Side-chain swaps in a minibinder against a cupin type-2 domain-containing protein

The starting design is a helical minibinder of 94 residues, set against a patch of strands and loops on a cupin type-2 domain-containing protein. All structures and outcomes here are computed rather than measured, and real binding may differ.

Target sequence: MQQLPTFPTISPDDGVERTVLSEAPELMVVSFRFKTGAEGKLHSHPHVQSTYVASGSFRFYRDGEAYDLQKGDSLVVPGHIEHGCLCLEEGELIDCFTPRRDDFL

Starting design: SLAYLMLSEEEKKEVLAKRLLRLYRNDPEWARRQFKNLVERAAKAGGVDPKEAEKEFEKFFKKLEKNPSEKVLVDFANLLKKLSEPFLKSIIGN

Folding the sequences together gives this model.
């Protein structure tokens, strides 16, 4: 029986936990869990990102625009586009990156 | 995007300035926290005294409040470069 690789949970910022769920050179899926009021700080990266709200609610900022997202909502962040978020109700974002984020390994 | 990668540093700063101005206009309180965080990160990367970096941030933000414009946010990008050139290059993908 083959076992799937597991990755440690880390806290990149107050009230935020990050866990890589799966990865290959071309694609990575990451869980980000937020306490109410916690923020994903504004940043950018060359990777294309798709973000899916697994639970809770968030104000997501992309390209200077704000979007109120709740469970089931999803959006794409193209490469090099500034983005961040504010957690409105404790929850989880599932982020998919292509290529993988080597800095998370 | 290949087109973005071919932009000059000055053109990339202008793109950043437009995005940050839009952010400021949409949510000025959140924008203030993020701009302050960018200055803190740039200062850390460049080894600049946090107190001096905070003074520069406050000076910039007062200017932005009086004149919310792309030109003021290009000045902000140049402040980030002054604090740490590698940090600015990192955030504009240069």
């Amino acid at each position: 029986m083959q076992q799937l690789p597991t990755f440690p949970t880390i806290s990149p910022d107050d009230g935020v936990e990050r866990t890589v769920l799966s990865e290959a050179p071309e694609l990575m899926v990451v869980s980000f869990r937020f306490k109410t009021g916690a923020e994903g700080k504004l940043h950018s990266h060359p990777h294309v990102q798709s973000t899916y709200v697994a639970s809770g609610s968030f104000r997501f900022y992309r390209d200077g625009e704000a979007y109120d997202l709740q469970k089931g909502d999803s959006l794409v962040v193209p490469g090099h586009i500034e983005h961040g978020c504010l957690c409105l109700e404790e929850g989880e974002l599932i982020d998919c990156f292509t290529p993988r984020r080597d800095d998370f390994l | 995007s290949l087109a973005y990668l071919m932009l000059s540093e000055e053109e990339k700063k202008e793109v950043l300035a437009k995005r940050l101005l839009r952010l400021y206009r949409n949510d000025p309180e959140w924008a203030r926290r993020q701009f302050k965080n960018l200055v803190e990160r740039a200062a850390k990367a460049g080894g600049v005294d946090p107190k001096e970096a905070e003074k520069e941030f406050e000076k910039f933000f007062k200017k932005l409040e009086k004149n919310p414009s792309e030109k003021v946010l290009v000045d902000f990008a140049n402040l980030l470069k002054k604090l740490s050139e590698p940090f600015l290059k990192s955030i504009i993908g240069n």

Two binder helices make most of the contact. On helix 2, R19 forms salt bridges with target D63 and E82, and R22 with target D63 and E65. Binder L16 rests on target E82, while binder L23, N26 and the loop residue D27 cover the area around target Y61 and G64. On helix 3, W30 lies against target L42, Y61, G84 and C85, and binder R33, Q34, N37 and R41 follow the target stretch from E39 to L42. Near the binder's ends, Y4 touches target H80 and the backbone of I91 hydrogen-bonds to target S44.

Each swap is made in the binder and judged against the template, meaning the best design so far.

The first swap is R22→G. Besides its two salt bridges, the arginine lies along target D63, G64 and E65 and hydrogen-bonds to the D63 backbone. Predicted binding after the swap is reduced. The model cannot place this binder reliably, so there are no new contacts to read. Glycine removes the charge facing an acidic patch and tends to loosen helices, and either effect could matter.

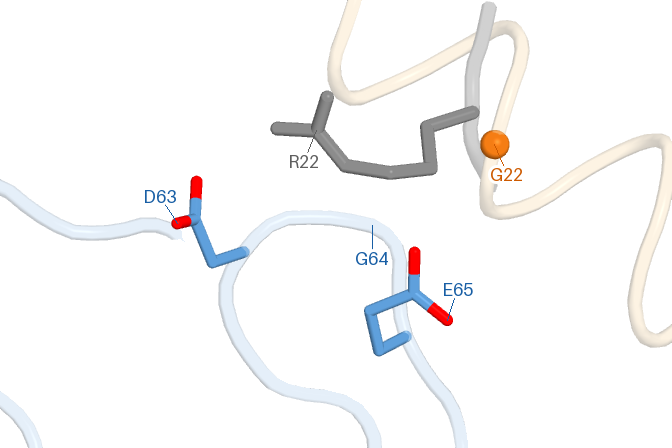
R22→G beside target D63, G64 and E65, with the old side chain in gray, the new residue in orange and target residues in blue. Dashes in these pictures mark polar contacts in a single prediction; the text follows the consensus of the predictions, so the two can differ.

R22→H puts a ring where the arginine meets target D63 and E65. The model suggests that this leaves affinity far lower than before. Again no dependable arrangement emerges. Histidine is shorter and mostly uncharged at neutral pH, so it probably cannot replace the salt bridges.

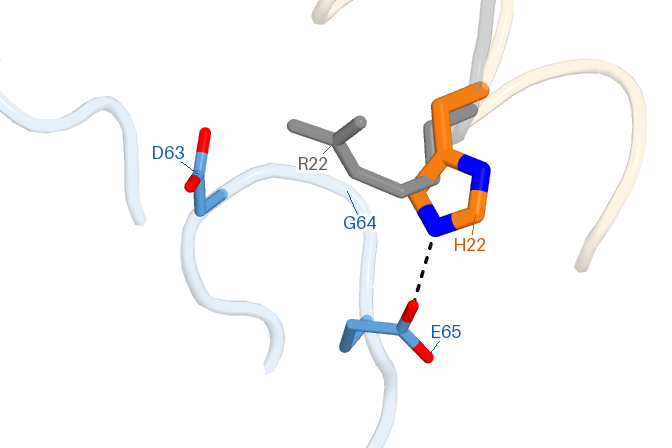
R22→H with target D63, G64 and E65.

R22→N offers the same acidic patch a small amide. For binding, the prediction is a probable impairment, and the binder's placement stays uncertain. Asparagine can donate hydrogen bonds, but like the other two replacements it lacks arginine's reach and full charge, which is the likely common cause.

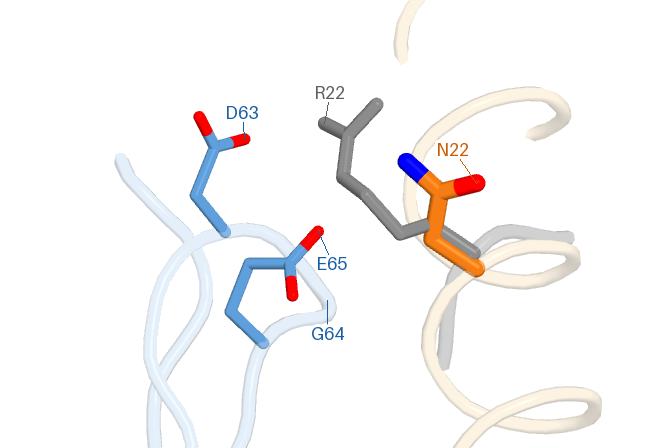
R22→N next to target D63, G64 and E65.

On helix 3, L38→Y replaces a leucine that only grazes target L42. The computed effect is favorable for binding, and this design becomes the template. The tyrosine sits properly against target L42. Binder R19 also gains packing on target E82, while binder N26 loses its hydrogen bond to target E65. The larger side chain probably closes a gap beside a nonpolar target residue.

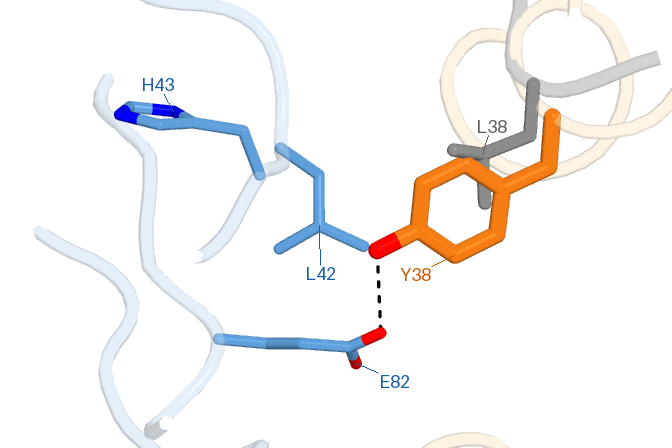
L38→Y with target L42, H43 and E82.

W30→F changes the aromatic residue lying on target L42, Y61, G84 and C85. Evaluated in the model, the swap helps binding greatly, and it joins Y38 in the template. The phenylalanine keeps target Y61 and C85, gives up L42 and G84, and adds E39. Binder R33 now packs against target E39 too, and binder N26 recovers its hydrogen bond to target E65. The smaller ring may let its neighbors settle more comfortably onto the surface.

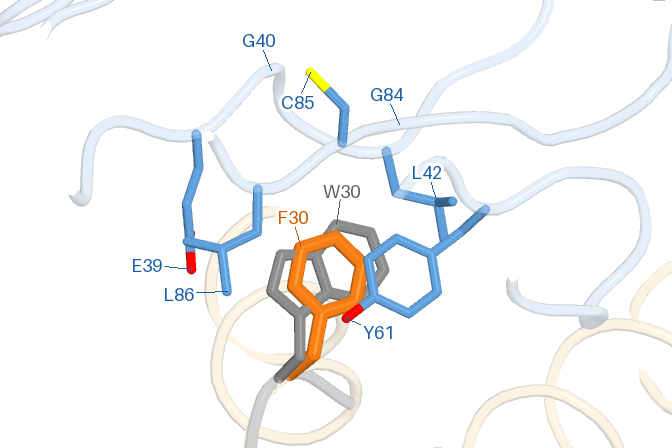
W30→F among target E39, L42, Y61, G84 and C85.

E85→D shortens an acidic binder loop residue that has no lasting contact with the target. The expected consequence for complex formation is little or no difference, and the template stands. The aspartate makes no lasting contact either, as seems reasonable for a conservative change away from the interface.

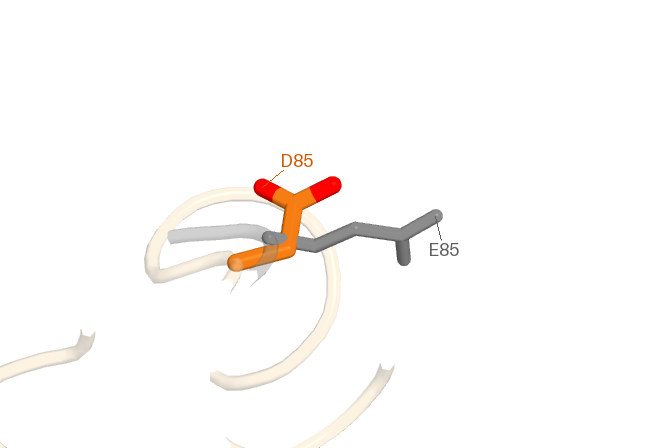
E85→D, with no target residue near enough to draw.

On helix 1, Y4→D exchanges the ring resting on target H80 for a short acid. Modelled binding after the swap is reduced. The aspartate finds no steady partner, binder L16 leaves target E82, and binder R19 loses both its salt bridge to target D63 and its hydrogen bond to the target H80 backbone. Binder Y38 gains packing and a hydrogen bond with target E82, apparently too little to compensate. The ring at position 4 may help seat this whole end of the interface.

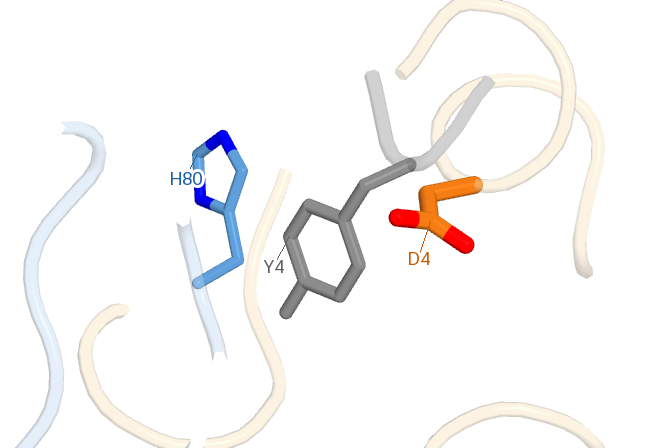
Y4→D beside target H80.

D27→Y alters the loop residue that touches and hydrogen-bonds to target Y61. The model suggests an affinity far below the template's. It gives no trustworthy complex, so the reason is a guess: a bulky ring may not fit between the two helices where a small hydrogen-bond acceptor does.

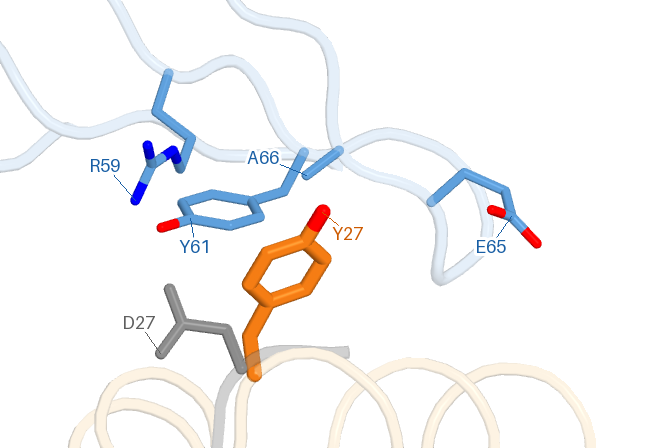
D27→Y with target R59, Y61, E65 and A66.

S1→H enlarges the binder's first residue, which just brushes target G79 and H80. The prediction is a probable impairment of binding, and a large one. The histidine holds no steady contact. Binder Y4 comes off target H80, binder L16 comes off target E82, and binder R19 loses its bond to the target H80 backbone, while binder Y38 gains a hydrogen bond to target E82. These losses suggest a shifted edge, though the contacts do not explain why such a peripheral swap causes it.

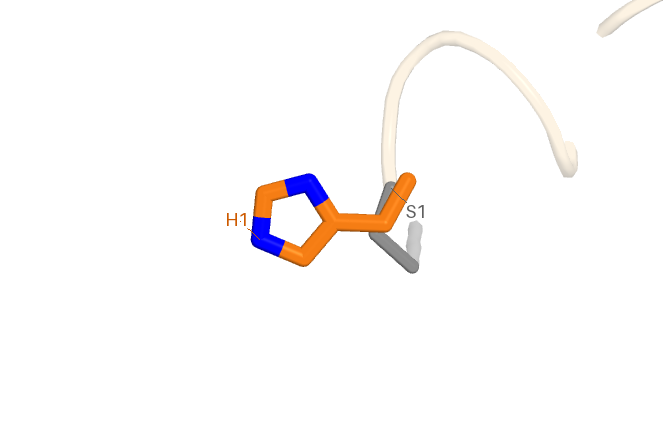
S1→H, with the old binder overlaid on the new pose and no target residue close enough to draw.

N26→S shortens the residue that hydrogen-bonds to the target G64 backbone and to target E65. The predicted effect is unfavorable for binding. Serine keeps the backbone bond but drops the other, and binder R22 stops packing against target E65. Thinner contact with that glutamate is the likely cost.

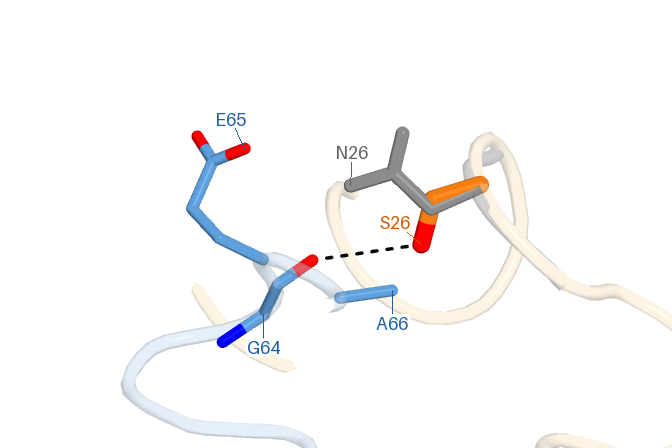
N26→S with target G64, E65 and A66.

N26→T puts a branched side chain in place of the same asparagine, bonded to target G64 and E65. In the computed evaluation this helps binding, and T26 enters the template alongside F30 and Y38. Like serine, threonine keeps the bond to the target G64 backbone, but it also packs against target E65. Binder L23 picks up contact with target G64, while binder R22 gives up its packing and salt bridge with target E65. Since threonine differs from serine by a methyl group, a snug fit seems able to stand in for the lost polar contacts.

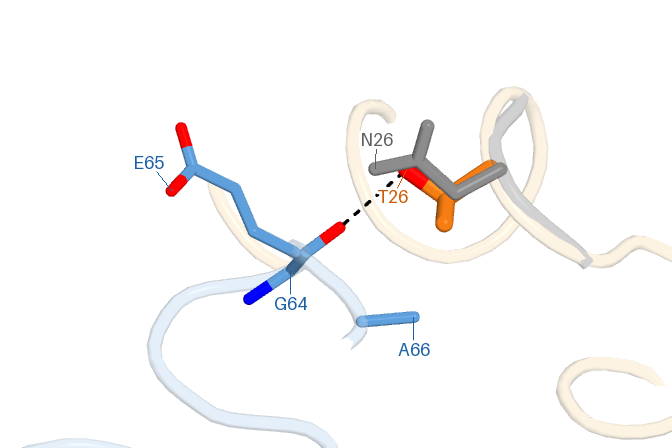
N26→T beside target G64, E65 and A66.

R33→P replaces the helix 3 arginine that lies against target E39 and forms a salt bridge with it. The modelled consequence for complex formation is a large loss. Proline scarcely reaches the glutamate. Binder F30 gains contact with target G84, but farther away binder Y4 and L16 lose their packing and binder R19 its bond to the target H80 backbone. Proline probably distorts the helix as well as removing the charge, and this design cannot separate the two effects.

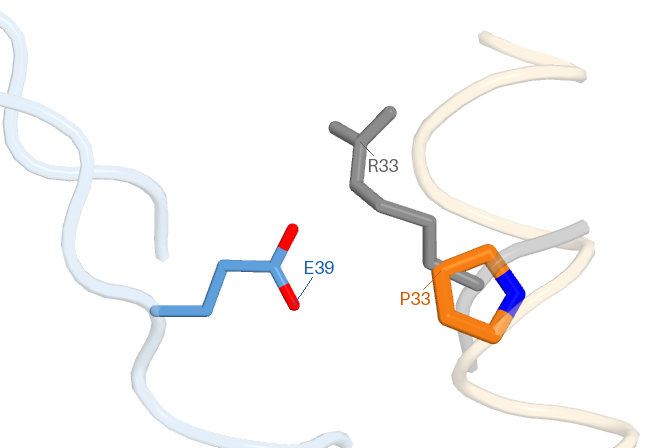
R33→P next to target E39.

L16→H places a polar ring where leucine rests on target E82. Binding after the swap is predicted to be reduced. Both the histidine and binder Y38 now touch and hydrogen-bond to target E82, but binder R19 loses its salt bridge there and its packing on target I81. The new hydrogen bonds appear to displace a more valuable interaction.

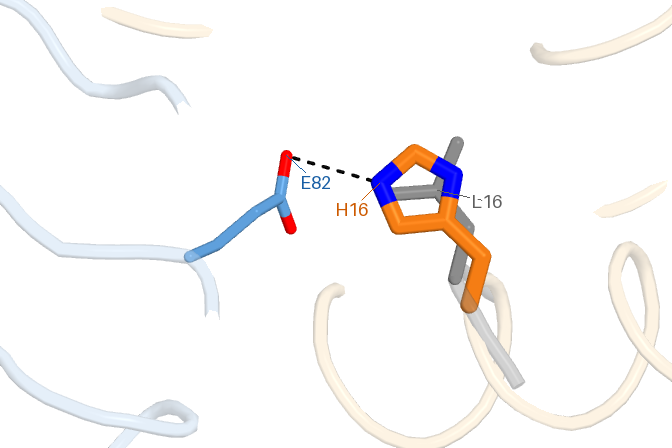
L16→H with target E82.

Y38→S trims the ring lying on target L42 to a small hydroxyl side chain. The model suggests that this leaves affinity much lower. Serine makes no sustained contact, and binder R41 ends up near target K41, positive charge facing positive charge. Across serine, leucine and tyrosine, the outcomes seem to track how well position 38 reaches target L42.

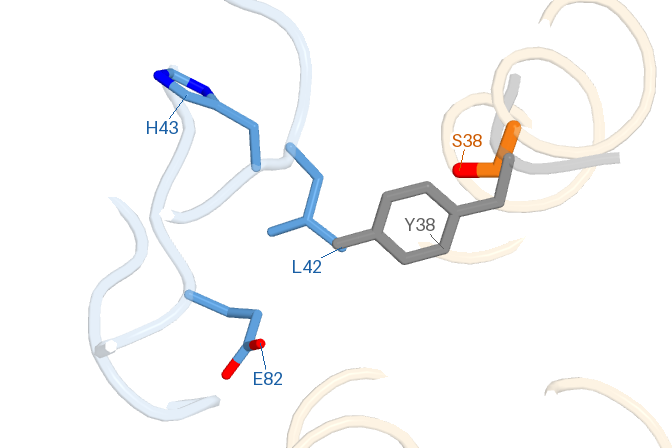
Y38→S with target L42, H43 and E82.

L5→R changes a helix 1 leucine that, in the current template, sits against target H80. A severe impairment of binding is the probable result, according to the model. The arginine finds no stable partner, and binder Y4, L16 and R19 lose their packing on target H80, E82 and I81, respectively. Binder Y38 again touches and hydrogen-bonds to target E82. The leucine probably works with binder Y4 to hold this edge in place.

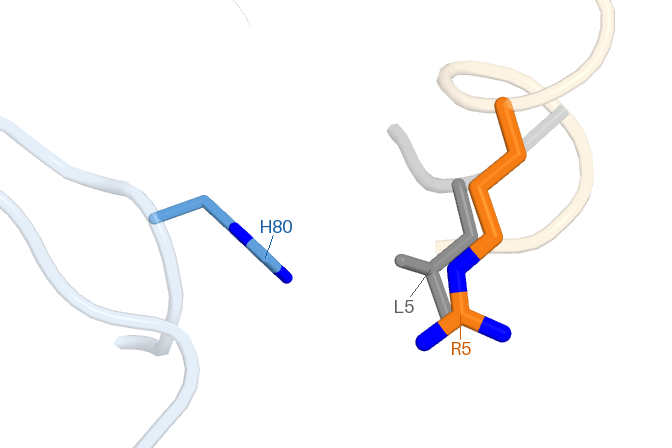
L5→R beside target H80.

L16→R sets a positive charge where the leucine touches target E82. The computed effect is unfavorable for binding. The new arginine does form a salt bridge with that glutamate, and binder Y38 adds packing and a hydrogen bond to it. As with histidine, however, binder R19 loses its own bridge to target E82 and its contact with target I81. Both polar replacements seem to compete for an acid that already has a partner.

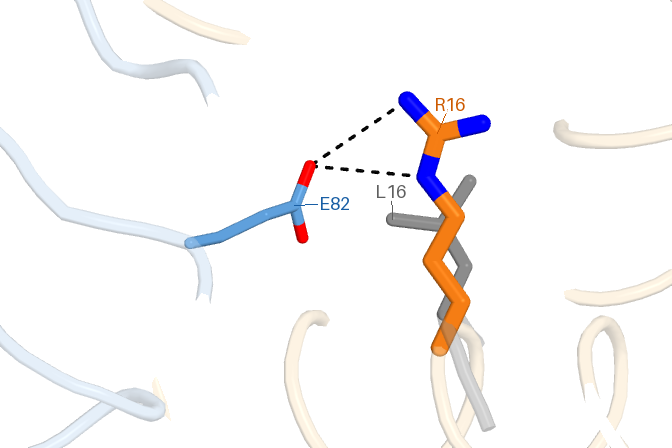
L16→R next to target E82.

L23→K replaces the leucine nestled among target L42, Y61 and G64. Evaluated computationally, the swap hurts binding badly. No reliable placement is found for the binder. A charged amine would probably be costly to bury in this largely nonpolar spot.

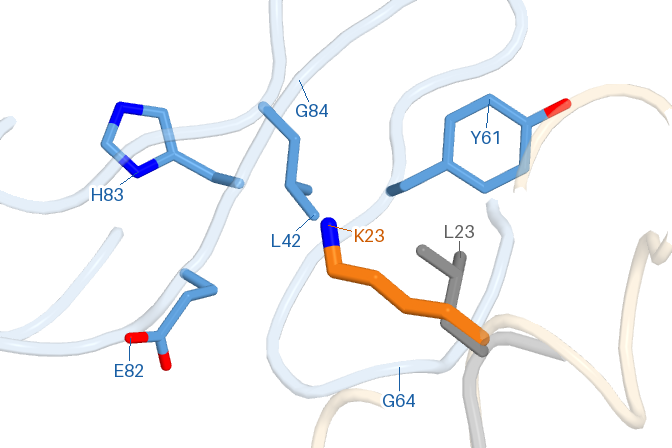
L23→K overlaid on the earlier design's pose, with target L42, Y61, G64, E82, H83 and G84.

R22→H returns on the present template, where the arginine touches target D63 and G64 and holds D63 through a salt bridge and a hydrogen bond to its backbone. The predicted consequence for complex formation is again a large loss. This time the contacts are readable: histidine lies against target G64 and E65 and hydrogen-bonds to E65, but has no hold on D63. That points to target D63 as the partner that matters at this position.

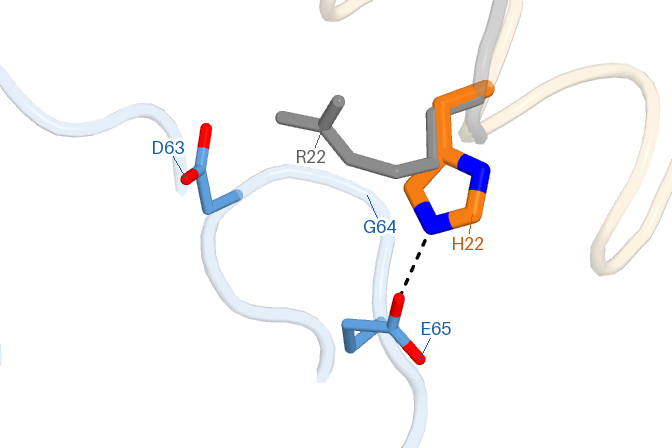
R22→H shown with target D63, G64 and E65.

F30→W restores tryptophan where phenylalanine touches target E39, Y61 and C85. Expected binding after the swap is reduced, so F30 stays. The tryptophan again covers target L42, Y61, G84 and C85 and hydrogen-bonds to target E39, and the backbone of binder I91 bonds to target S44. Binder R33, though, stops packing against target E39. In both directions of this swap, that packing accompanies phenylalanine, which suggests that the fit around the glutamate counts for more than a wider footprint.

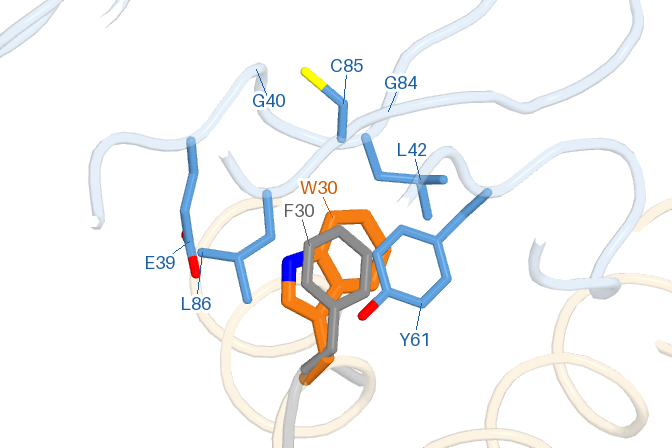
F30→W among target E39, L42, Y61, G84 and C85.

The best design overall is the template carrying N26→T/W30→F/L38→Y. Its predicted binding is far better than that of the starting design, and its interface is modelled with confidence.

Final design: SLAYLMLSEEEKKEVLAKRLLRLYRTDPEFARRQFKNYVERAAKAGGVDPKEAEKEFEKFFKKLEKNPSEKVLVDFANLLKKLSEPFLKSIIGN

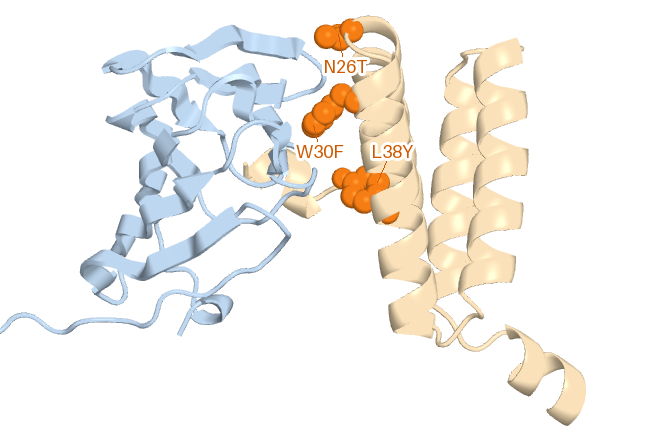
The whole final complex, with the target in pale blue, the binder in pale orange and the side chains of N26→T/W30→F/L38→Y as orange spheres.

Against this target, the predictions favor a nonpolar center flanked by arginines paired with acids. The center takes leucine at binder position 23, against target L42 and Y61; phenylalanine in preference to tryptophan at 30, against target E39, Y61 and C85; and tyrosine at 38, long enough to reach target L42. Around it, binder R19 pairs with target D63 and E82, binder R22 with target D63, and binder R33 with target E39. The case for R19 is indirect, since it is never swapped. Binder Q34 and N37 also keep their contacts but are untested.

At the end of helix 2 and in the following loop, the predictions favor compact polar residues: threonine at 26 for target G64 and E65, and aspartate at 27 for target Y61. At the other edge they favor uncharged packing, with binder Y4 and L5 on target H80 and binder L16 on target E82, and they prefer serine to histidine at position 1.

They disfavor charge at binder positions 4, 5 and 23, shorter neutral residues at 22, serine at 26 or 38, a bulky ring at 27 and proline at 33. They also disfavor polar residues at 16 that compete with binder R19, so a new hydrogen bond or salt bridge is best weighed against the contacts it displaces.